# Minibinder design against a Flavobacterium DUF3347 domain-containing protein

The target is a DUF3347 domain-containing protein from Flavobacterium.

Target sequence: MKFLYTLSFSILSLTLTAQTTEDNSSKKAVEESTYEKDFEQLKELHIAYENSEDRVKHLKLMDDFYDKIKELRKMRDAIGNDVNATLEWIKNNLDKTQFTSYEEAKKEWDNIQTVGMTSFMKNQEYFNFMQKCLLKYGPDILRKVMEEAIPNPYTDF

Starting binder: MKYSEKWFELLDEILRLLKKAEKPPDDTSPDELPEPKAQIALLWFQLGNTMYDARRKKKEEEE

A model of the two together, with the target as the first chain:
């Protein structure tokens, strides 16, 4: 984390001091974006995304799904970030969940993925800007934006 | 380990794939390499799940 933070500072310093006045692109673009401008724009887009209809629906489906996993922390320790491992873990640990069958869990999981993909596709402006910031500043800007964004009431329990 | 470690692992992989998509594809087959774009979308998904889990863990600790 600290090295990513340091790398972001280096990139920001390099771009900030490159060309500040009206050289050859002052008319082509509004003042080139700085870290501070990009951070605020990303935060605004993040808040708008988190409050969008499909995202709110997606978050609620996730809440309902994970509420049925009694030992959620143990599942996360076992599977990490592998999407397919979620269903496989549930299949092998059904008794640690409130699902009545693997097929029930799979149906709910597939619905979550469908709604999540719809949300992703409808919010391409946000994700495109996020990818731009990731390339320009590294991962830490994304973490800081998400930590500073006020949690949506639907995401707090 | 904590969720933040997996968060950065996912972001590093997304960044890696974004740079791989920049390689000289010659554009002869931009859609012929759906793997990078589909993988990137999937990783953004997984990142969202990881962030969701971190927020959920905070809720549980407030108890």
């Amino acid at each position: 984390m600290k090295f990513l933070y340091t790398l972001s500072f280096s990139i920001l310093s390099l771009t900030l001091t490159a060309q500040t006045t009206e050289d050859n692109s002052s008319k082509k673009a509004v003042e080139e974006s700085t870290y501070e401008k990009d951070f605020e724009q990303l935060k605004e887009l993040h808040i708008a995304y988190e409050n969008s209809e499909d995202r709110v629906k997606h978050l609620k489906l996730m809440d309902d799904f994970y509420d049925k996993i009694k030992e959620l922390r143990k599942m996360r320790d076992a599977i990490g970030n592998d999407v397919n491992a979620t269903l496989e873990w549930i299949k092998n640990n059904l008794d640690k969940t409130q699902f009545t069958s693997y097929e029930e869990a799979k149906k709910e999981w597939d619905n979550i993925q469908t709604v999540g993909m719809t949300s992703f596709m409808k919010n391409q402006e946000y994700f495109n800007f996020m990818q731009k910031c990731l390339l320009k500043y590294g991962p830490d800007i994304l973490r800081k934006v998400m930590e500073e964004a006020i949690p949506n009431p639907y995401t707090d329990f | 380990m904590k969720y933040s470690e997996k968060w950065f692992e996912l972001l590093d992989e997304i960044l890696r794939l974004l740079k791989k998509a920049e390689k000289p594809p010659d554009d002869t087959s931009p859609d012929e390499l759906p793997e990078p774009k589909a993988q990137i979308a999937l990783l953004w998904f997984q990142l969202g799940n990881t962030m969701y889990d971190a927020r959920r863990k905070k809720k549980e600790e407030e108890e």

Every structure and outcome here is a computed prediction, not an experimental finding.

## Design 1

The starting binder is the first parent, and it receives Pro24 to Leu and Tyr52 to His. Pro24 lies in a loop with no lasting target contact. Tyr52, on helix 2, rests against target Met62, Asp63 and Tyr66 and hydrogen-bonds to Asp63.

The pair is predicted to destabilize the complex. The binder cannot be placed reliably, so neither replacement can be singled out.

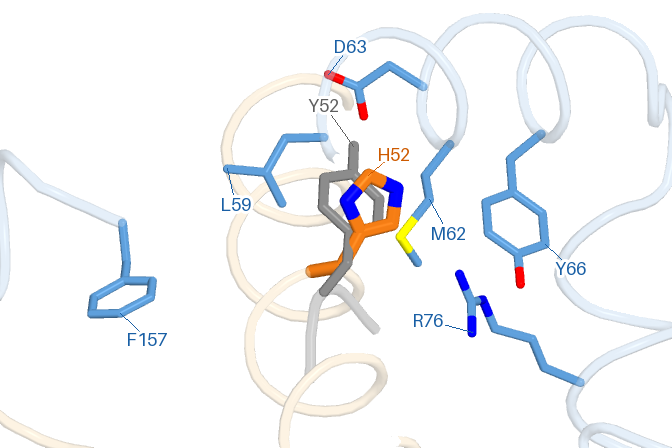
Binder Tyr52 to His near target Met62, Asp63 and Tyr66, with the old side chain gray, the new one orange and target residues blue. In every panel, a dashed line is a polar contact in that particular model; some don't hold up in repeat predictions, and the text doesn't count them.

## Design 2

The replacement is Leu11 to Val on binder helix 1, where the leucine touches target Pro139 and Leu142.

The result is a large predicted gain, and this design becomes the parent. The binder repositions, with Val11 against target Leu134 and Pro139, while binder Leu15 reaches Pro139 and Phe45 reaches target Phe120. A shorter hydrophobic side chain probably lets the helix seat better on this nonpolar patch.

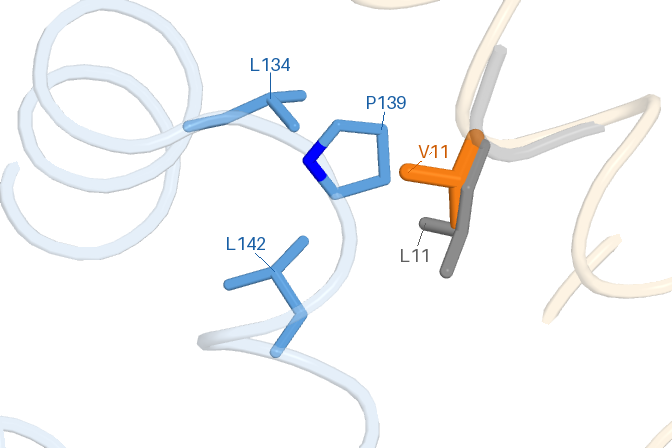
Binder Leu11 to Val by target Leu134, Pro139 and Leu142, with the old binder superimposed on the new pose.

## Design 3

Binder Val11 to Leu is combined with Ala38 to Arg on helix 2. Val11 touches target Leu134 and Pro139, and Ala38 touches target Phe9.

A large predicted loss follows, and no dependable binding arrangement emerges. Restoring leucine undoes the previous gain and likely explains much of this, though Arg38 may contribute.

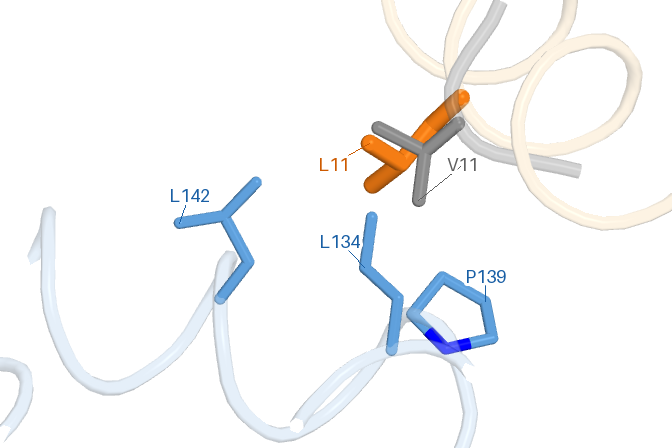
Binder Val11 to Leu beside target Leu134, Pro139 and Leu142.

## Design 4

Binder helix 2 takes Arg55 to Tyr and Lys58 to Leu. The arginine touches target Tyr154 and sits near the like charge of the target's own Arg55. Lys58 lies against target Pro153 and Phe157.

Together they are predicted to destabilize the complex substantially. Tyr55 meets target Pro153 and Tyr154, Leu58 only grazes Pro153, and the binder moves. Any benefit from relieving charge repulsion seems outweighed, perhaps because this loop, which includes target Asp156, suits long, basic side chains.

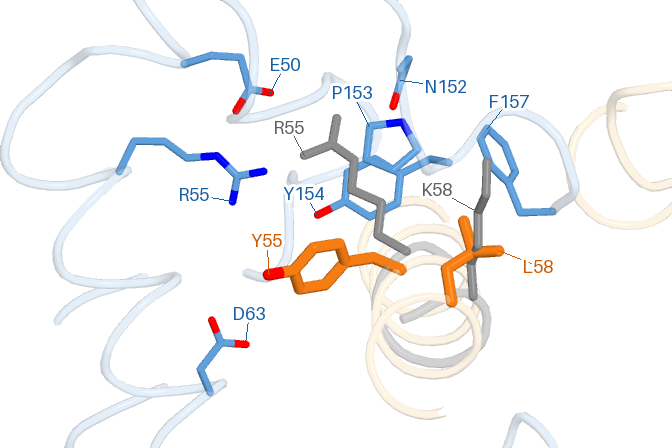
Binder Arg55 to Tyr and Lys58 to Leu near target Arg55, Pro153, Tyr154 and Phe157.

## Design 5

The replacements are Leu15 to Tyr and Leu18 to Phe on binder helix 1. Both leucines contact target Leu134 and Leu135, with Leu15 also reaching Pro139 and Leu18 reaching Gln131.

The predicted loss is large, and the binder's position becomes uncertain. Aromatic rings may be too bulky for these closely apposed helices, although either replacement alone could be responsible.

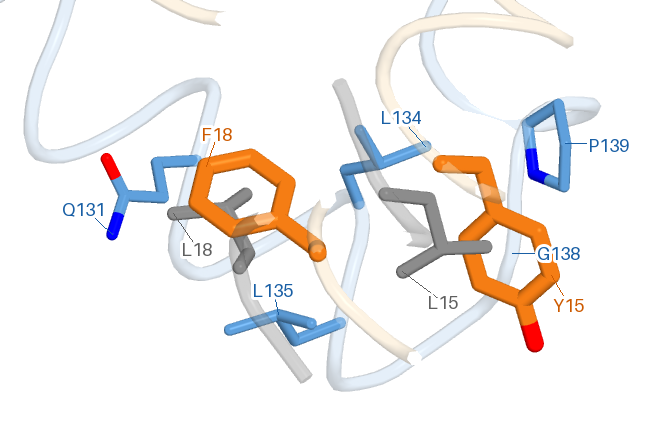
Binder Leu15 to Tyr and Leu18 to Phe facing target Gln131, Leu134, Leu135 and Pro139.

## Design 6

Binder Trp7 to Lys is paired with Ala38 to Ile. Trp7, on helix 1, lies against target Leu142 and Arg143, while Ala38 touches target Phe9.

This design is predicted to destabilize the complex severely, and it yields no trustworthy placement. Lysine would give up a broad ring surface and bring positive charge near target Arg143. That is a plausible cause, but Ile38 is not tested separately.

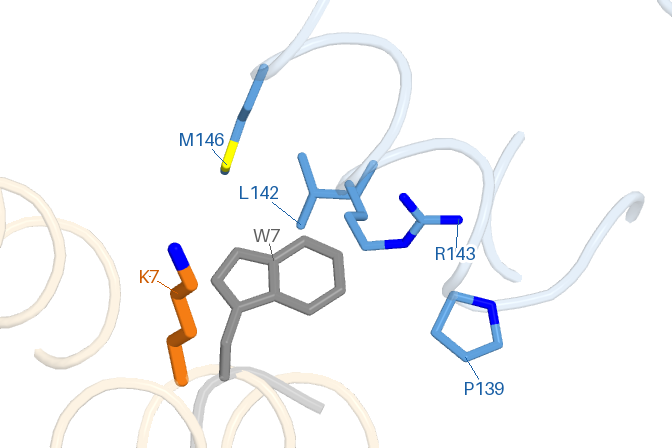
Binder Trp7 to Lys near target Leu142, Arg143 and Met146.

## Design 7

The binder receives Glu22 to Asp on helix 1 and Asp53 to Phe on helix 2. Glu22 brushes target Leu135, and Asp53 forms a salt bridge with target Arg76.

The pair is predicted to stabilize the complex, and both replacements enter the new parent. Asp22 has no persistent target contact, while Phe53 nestles against target Tyr66 and Arg76. Binder Tyr52 also gains a hydrogen bond to the backbone of target Met62. A ring beside aromatic and guanidinium groups may be worth more than the salt bridge, though Asp22 could share the credit.

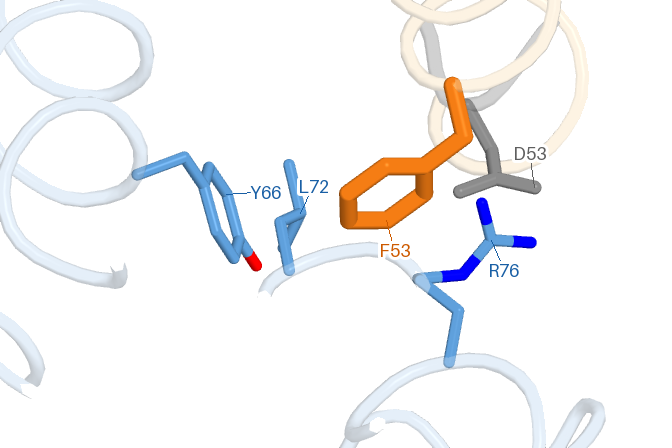
Binder Asp53 to Phe beside target Tyr66, Leu72 and Arg76.

## Design 8

The replacement is Lys58 to Asp in the binder, where the lysine lightly touches target Thr155 and Asp156.

The outcome is a predicted loss. Asp58 only skims target Asn152, and binder Trp7 and Leu18 lose contact with target Met146 and Leu134, respectively. Shortening the side chain and reversing its charge near Asp156 probably both count against it.

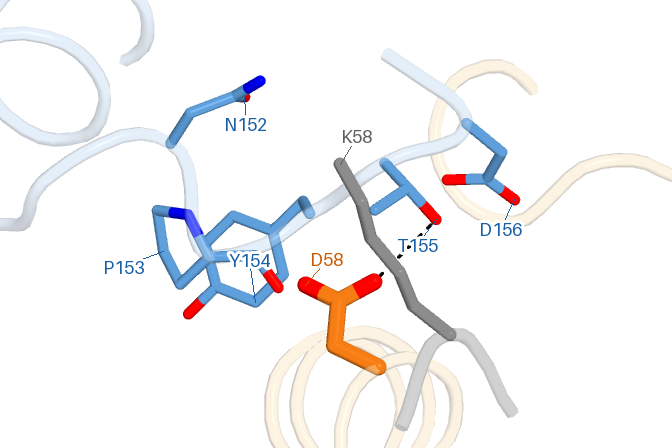
Binder Lys58 to Asp near target Asn152, Thr155 and Asp156.

## Design 9

Binder helix 2 takes Phe45 to Tyr and Asn49 to Trp. Phe45 contacts target Phe120, and Asn49 contacts target Val83.

These replacements are predicted to destabilize the complex. Tyr45 hydrogen-bonds to target Gln113, and Trp49 spreads across target Met62, Tyr66, Val83, Trp109 and Ile112. However, neither position 45 nor binder Ala41 still rests on Phe120. Losing that hydrophobic contact may cost more than the new ones supply.

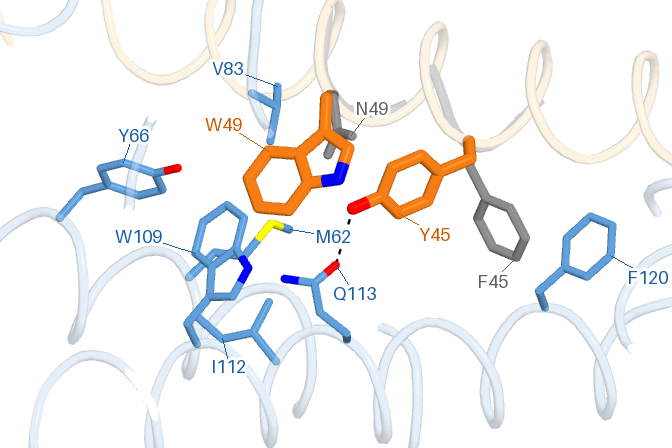
Binder Phe45 to Tyr and Asn49 to Trp among target Tyr66, Val83, Trp109, Gln113 and Phe120.

## Design 10

The replacement is Ala54 to Asp on binder helix 2, where the alanine touches target Tyr154.

Predicted stability is essentially unchanged, and the parent is kept. Asp54 makes no regular target contact. The binder readjusts, gaining contacts with target Leu134 and Met146 and losing others with Phe157, so the changes may cancel.

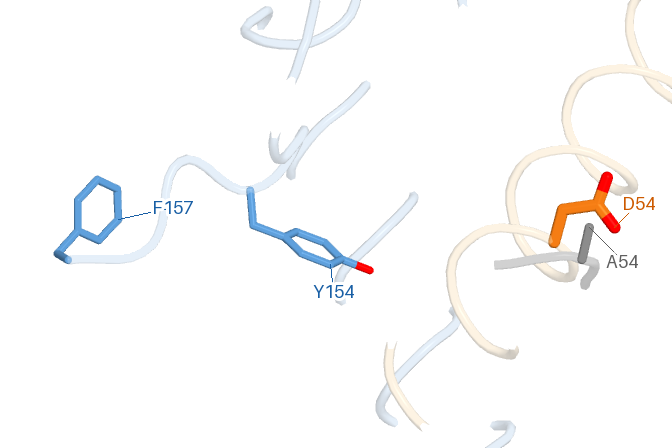
Binder Ala54 to Asp near target Tyr154 and Phe157.

## Design 11

Binder Leu42 to Val accompanies Tyr52 to His. Leu42, on helix 2, has no consistent target contact. Tyr52 touches target Met62, Asp63 and Tyr66, hydrogen-bonding to the Asp63 side chain and to the backbone of Met62 and Asp63.

A large predicted loss results. Val42 grazes target Ser8. His52 keeps a hydrogen bond to Asp63 but loses the backbone bonds, and the binder shifts. Histidine probably lacks tyrosine's reach, though Val42 may also matter.

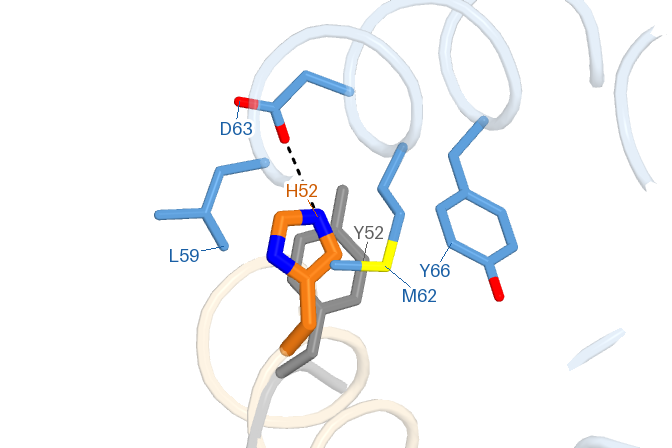
Binder Tyr52 to His facing target Leu59, Met62, Asp63 and Tyr66.

## Design 12

The binder takes Tyr3 to Pro in its N-terminal loop and Phe8 to Trp on helix 1. Tyr3 lightly touches target Tyr154 and Phe157, while Phe8 lies against target Pro139 and Arg143.

The combination is predicted to destabilize the complex. Pro3 brushes target Asp156, and Trp8 keeps the phenylalanine's partners. These contacts do not explain the loss.

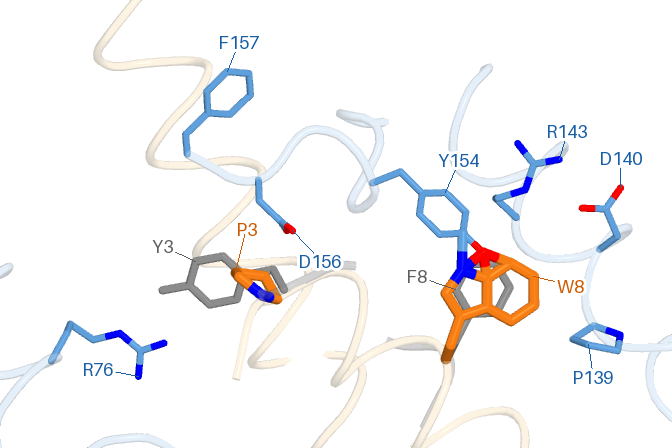
Binder Tyr3 to Pro and Phe8 to Trp near target Pro139, Arg143, Tyr154 and Asp156.

## Design 13

The replacement is Glu35 to Tyr, at a binder loop position with no sustained target contact.

It brings a predicted loss. Tyr35 finds no regular partner either, but the binder moves and its Ala54 leaves target Tyr154. Any effect seems indirect, and the contacts leave its cause unclear.

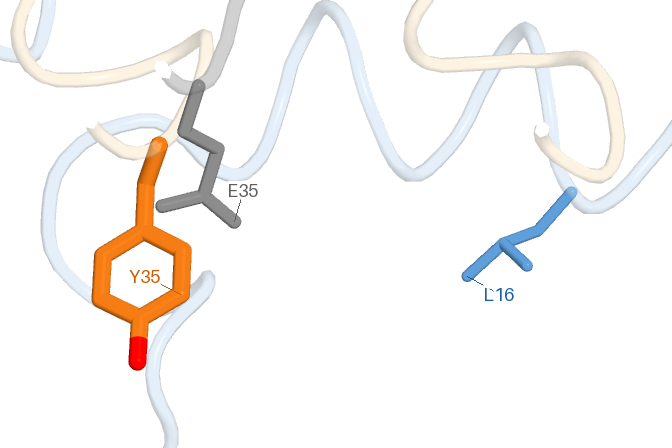
Binder Glu35 to Tyr, shown with target Leu16.

## Design 14

Binder Tyr52 to Met is the only replacement. The tyrosine sits among target Met62, Asp63 and Tyr66, with hydrogen bonds to the first two.

Methionine is predicted to destabilize the complex strongly. It retains contact only with Met62 and makes none of those hydrogen bonds. Read alongside the histidine designs, this suggests that the site needs both a full aromatic ring and a well-placed hydroxyl.

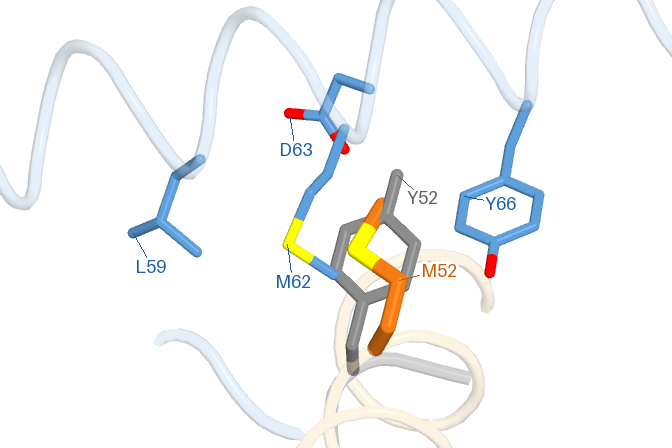
Binder Tyr52 to Met beside target Met62, Asp63 and Tyr66.

## Design 15

Binder Tyr3 to Pro is paired with Asp12 to Tyr on helix 1. Tyr3 skims target Tyr154 and Phe157, and Asp12 skims target Pro139.

There is no appreciable predicted change, so the parent stands. Pro3 stays in light contact with Tyr154, and Tyr12 settles against Pro139. Both positions may be tolerant, or their effects may offset each other.

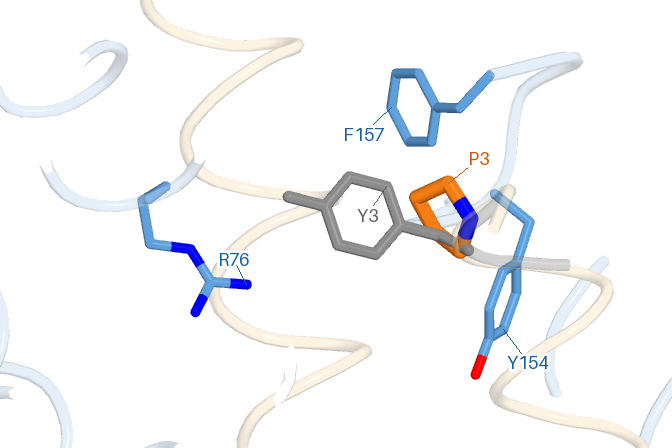
Binder Tyr3 to Pro near target Tyr154 and Phe157.

## Design 16

The replacement is Lys6 to Arg on binder helix 1, where the lysine just reaches target Asn81.

The prediction is about level with the parent, which is retained. Arg6 meets Asn81 more fully, but a swap that preserves charge at this apparently peripheral site seems to add little.

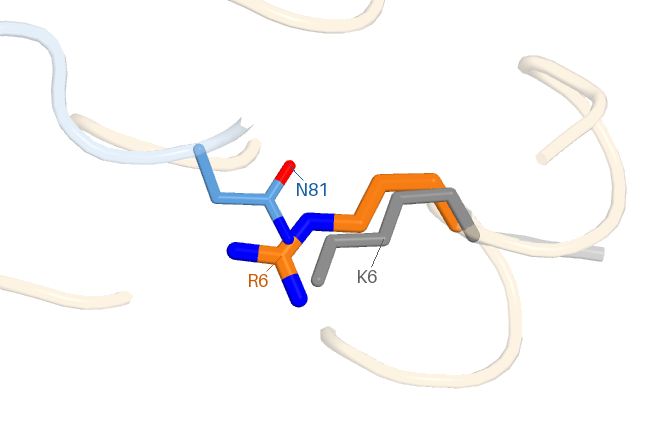
Binder Lys6 to Arg beside target Asn81.

## Design 17

The replacement is Met51 to Trp on binder helix 2, where the methionine contacts target Met146.

The predicted loss is large. Trp51 touches target His46, Met146 and Ile150, but the binder is displaced: its Ser4 and Trp7 leave target Phe157, and its Phe45 leaves target Phe120. The bulky ring probably wedges the surfaces out of their better fit.

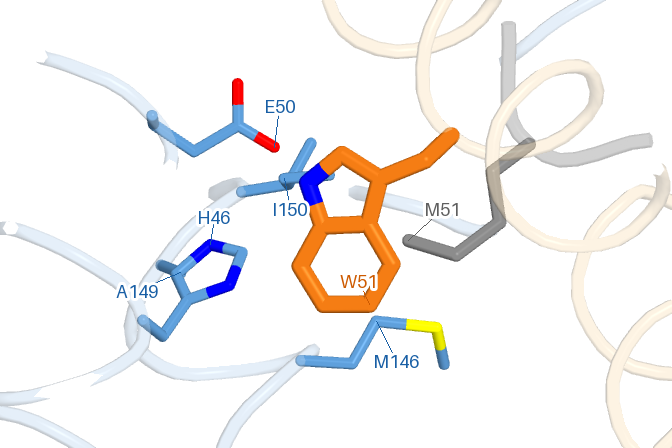
Binder Met51 to Trp among target His46, Met146 and Ile150.

## Design 18

Binder Phe8 to Trp is combined with Met51 to Val. Phe8 touches target Pro139 and Arg143, and Met51 touches target Met146.

This pair is predicted to stabilize the complex, and it becomes the parent. Trp8 adds contact with target Asp140, and Val51 adds target Phe157. As the binder resettles, its Tyr3 meets target Arg143 and Glu147, and its Val11 trades target Leu134 for Leu142. A compact residue at 51 may allow a closer fit. Trp8 also appears in design 12, a predicted loss, so its value may depend on context; neither replacement is isolated.

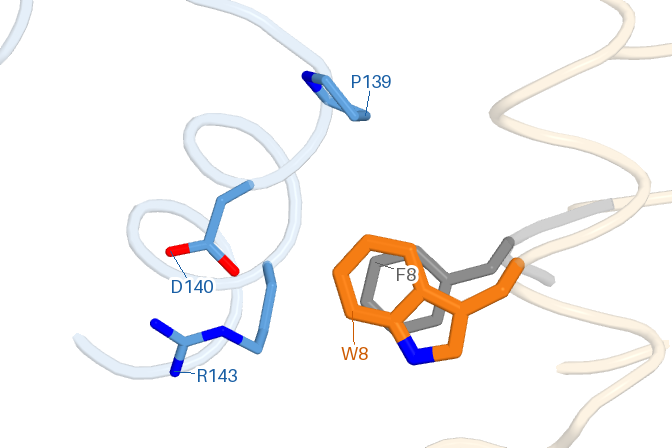
Binder Phe8 to Trp against target Pro139, Asp140 and Arg143.

## Design 19

Binder helix 2 takes Ala38 to Gln and Ile40 to Phe. In this parent, Ala38 has no regular target contact, and Ile40 grazes target Gln131.

The result is a predicted loss. Gln38 remains unengaged, while Phe40 reaches target Phe120, Phe127, Met130 and Gln131. Binder Trp7, Trp8 and Val11 lose target Met146, Asp140 and Leu142, respectively. The new ring may crowd a patch that binder Trp44 already occupies, although Gln38 cannot be excluded.

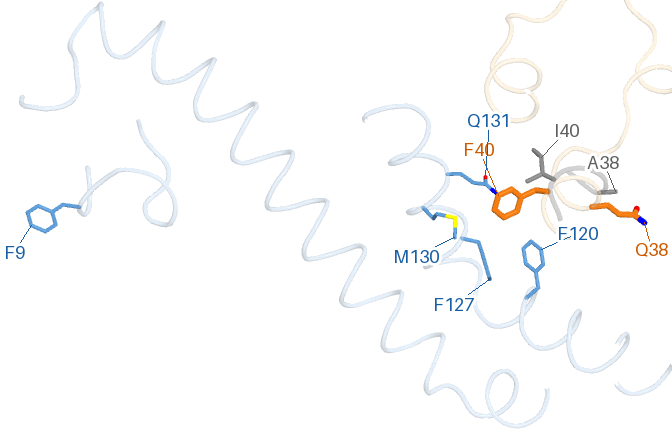
Binder Ala38 to Gln and Ile40 to Phe with target Phe9, Phe120, Phe127, Met130 and Gln131.

## The best design

Design 18 is the best overall, with a confidently modelled interface and a large predicted gain over the start. It carries Phe8 to Trp, Leu11 to Val, Glu22 to Asp, Met51 to Val and Asp53 to Phe.

Final binder: MKYSEKWWELVDEILRLLKKADKPPDDTSPDELPEPKAQIALLWFQLGNTVYFARRKKKEEEE

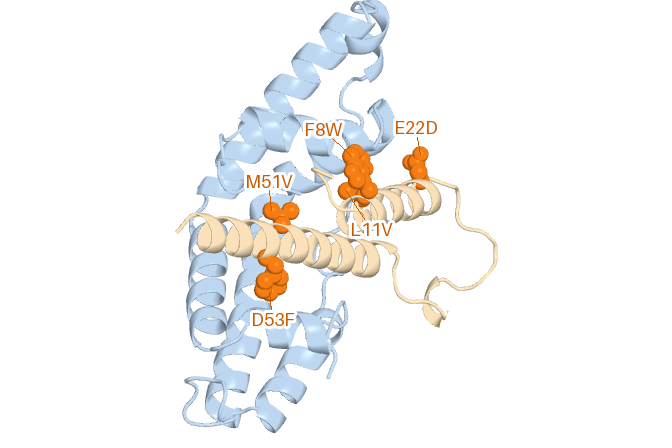
The whole final complex, with the target pale blue, the binder pale orange and side chains that differ from the start as orange spheres.

## What the predictions favor for this target

On binder helix 1, the predictions favor aromatic rings at 7 and 8 around target Arg143, and aliphatic residues at 11, 15 and 18 along target Leu134, Leu135, Pro139 and Leu142. Valine over leucine at 11 is the clearest single gain.

On helix 2, binder Ala41, Trp44 and Phe45 cover target Phe120. Trp44 also hydrogen-bonds to target Gln131, though its importance is inferred from contacts alone. Position 52 favors tyrosine, whose ring and hydroxyl suit target Met62, Asp63 and Tyr66. The favored pairs put valine at 51 by target Met146 and phenylalanine at 53 by target Tyr66 and Arg76. Basic residues complement the target's acids: binder Arg56, never varied, pairs with Asp63 and Asp67, and Lys58 with Asp156.

The predictions argue against tryptophan at binder position 51, methionine at 52, aspartate at 58 and tyrosine at 35. With less certainty, since they come only in pairs, they also disfavor lysine at 7, histidine at 52 and larger rings at 15, 18, 40 and 49. Extra contacts from a bulky residue repeatedly accompany a predicted loss when established contacts give way elsewhere.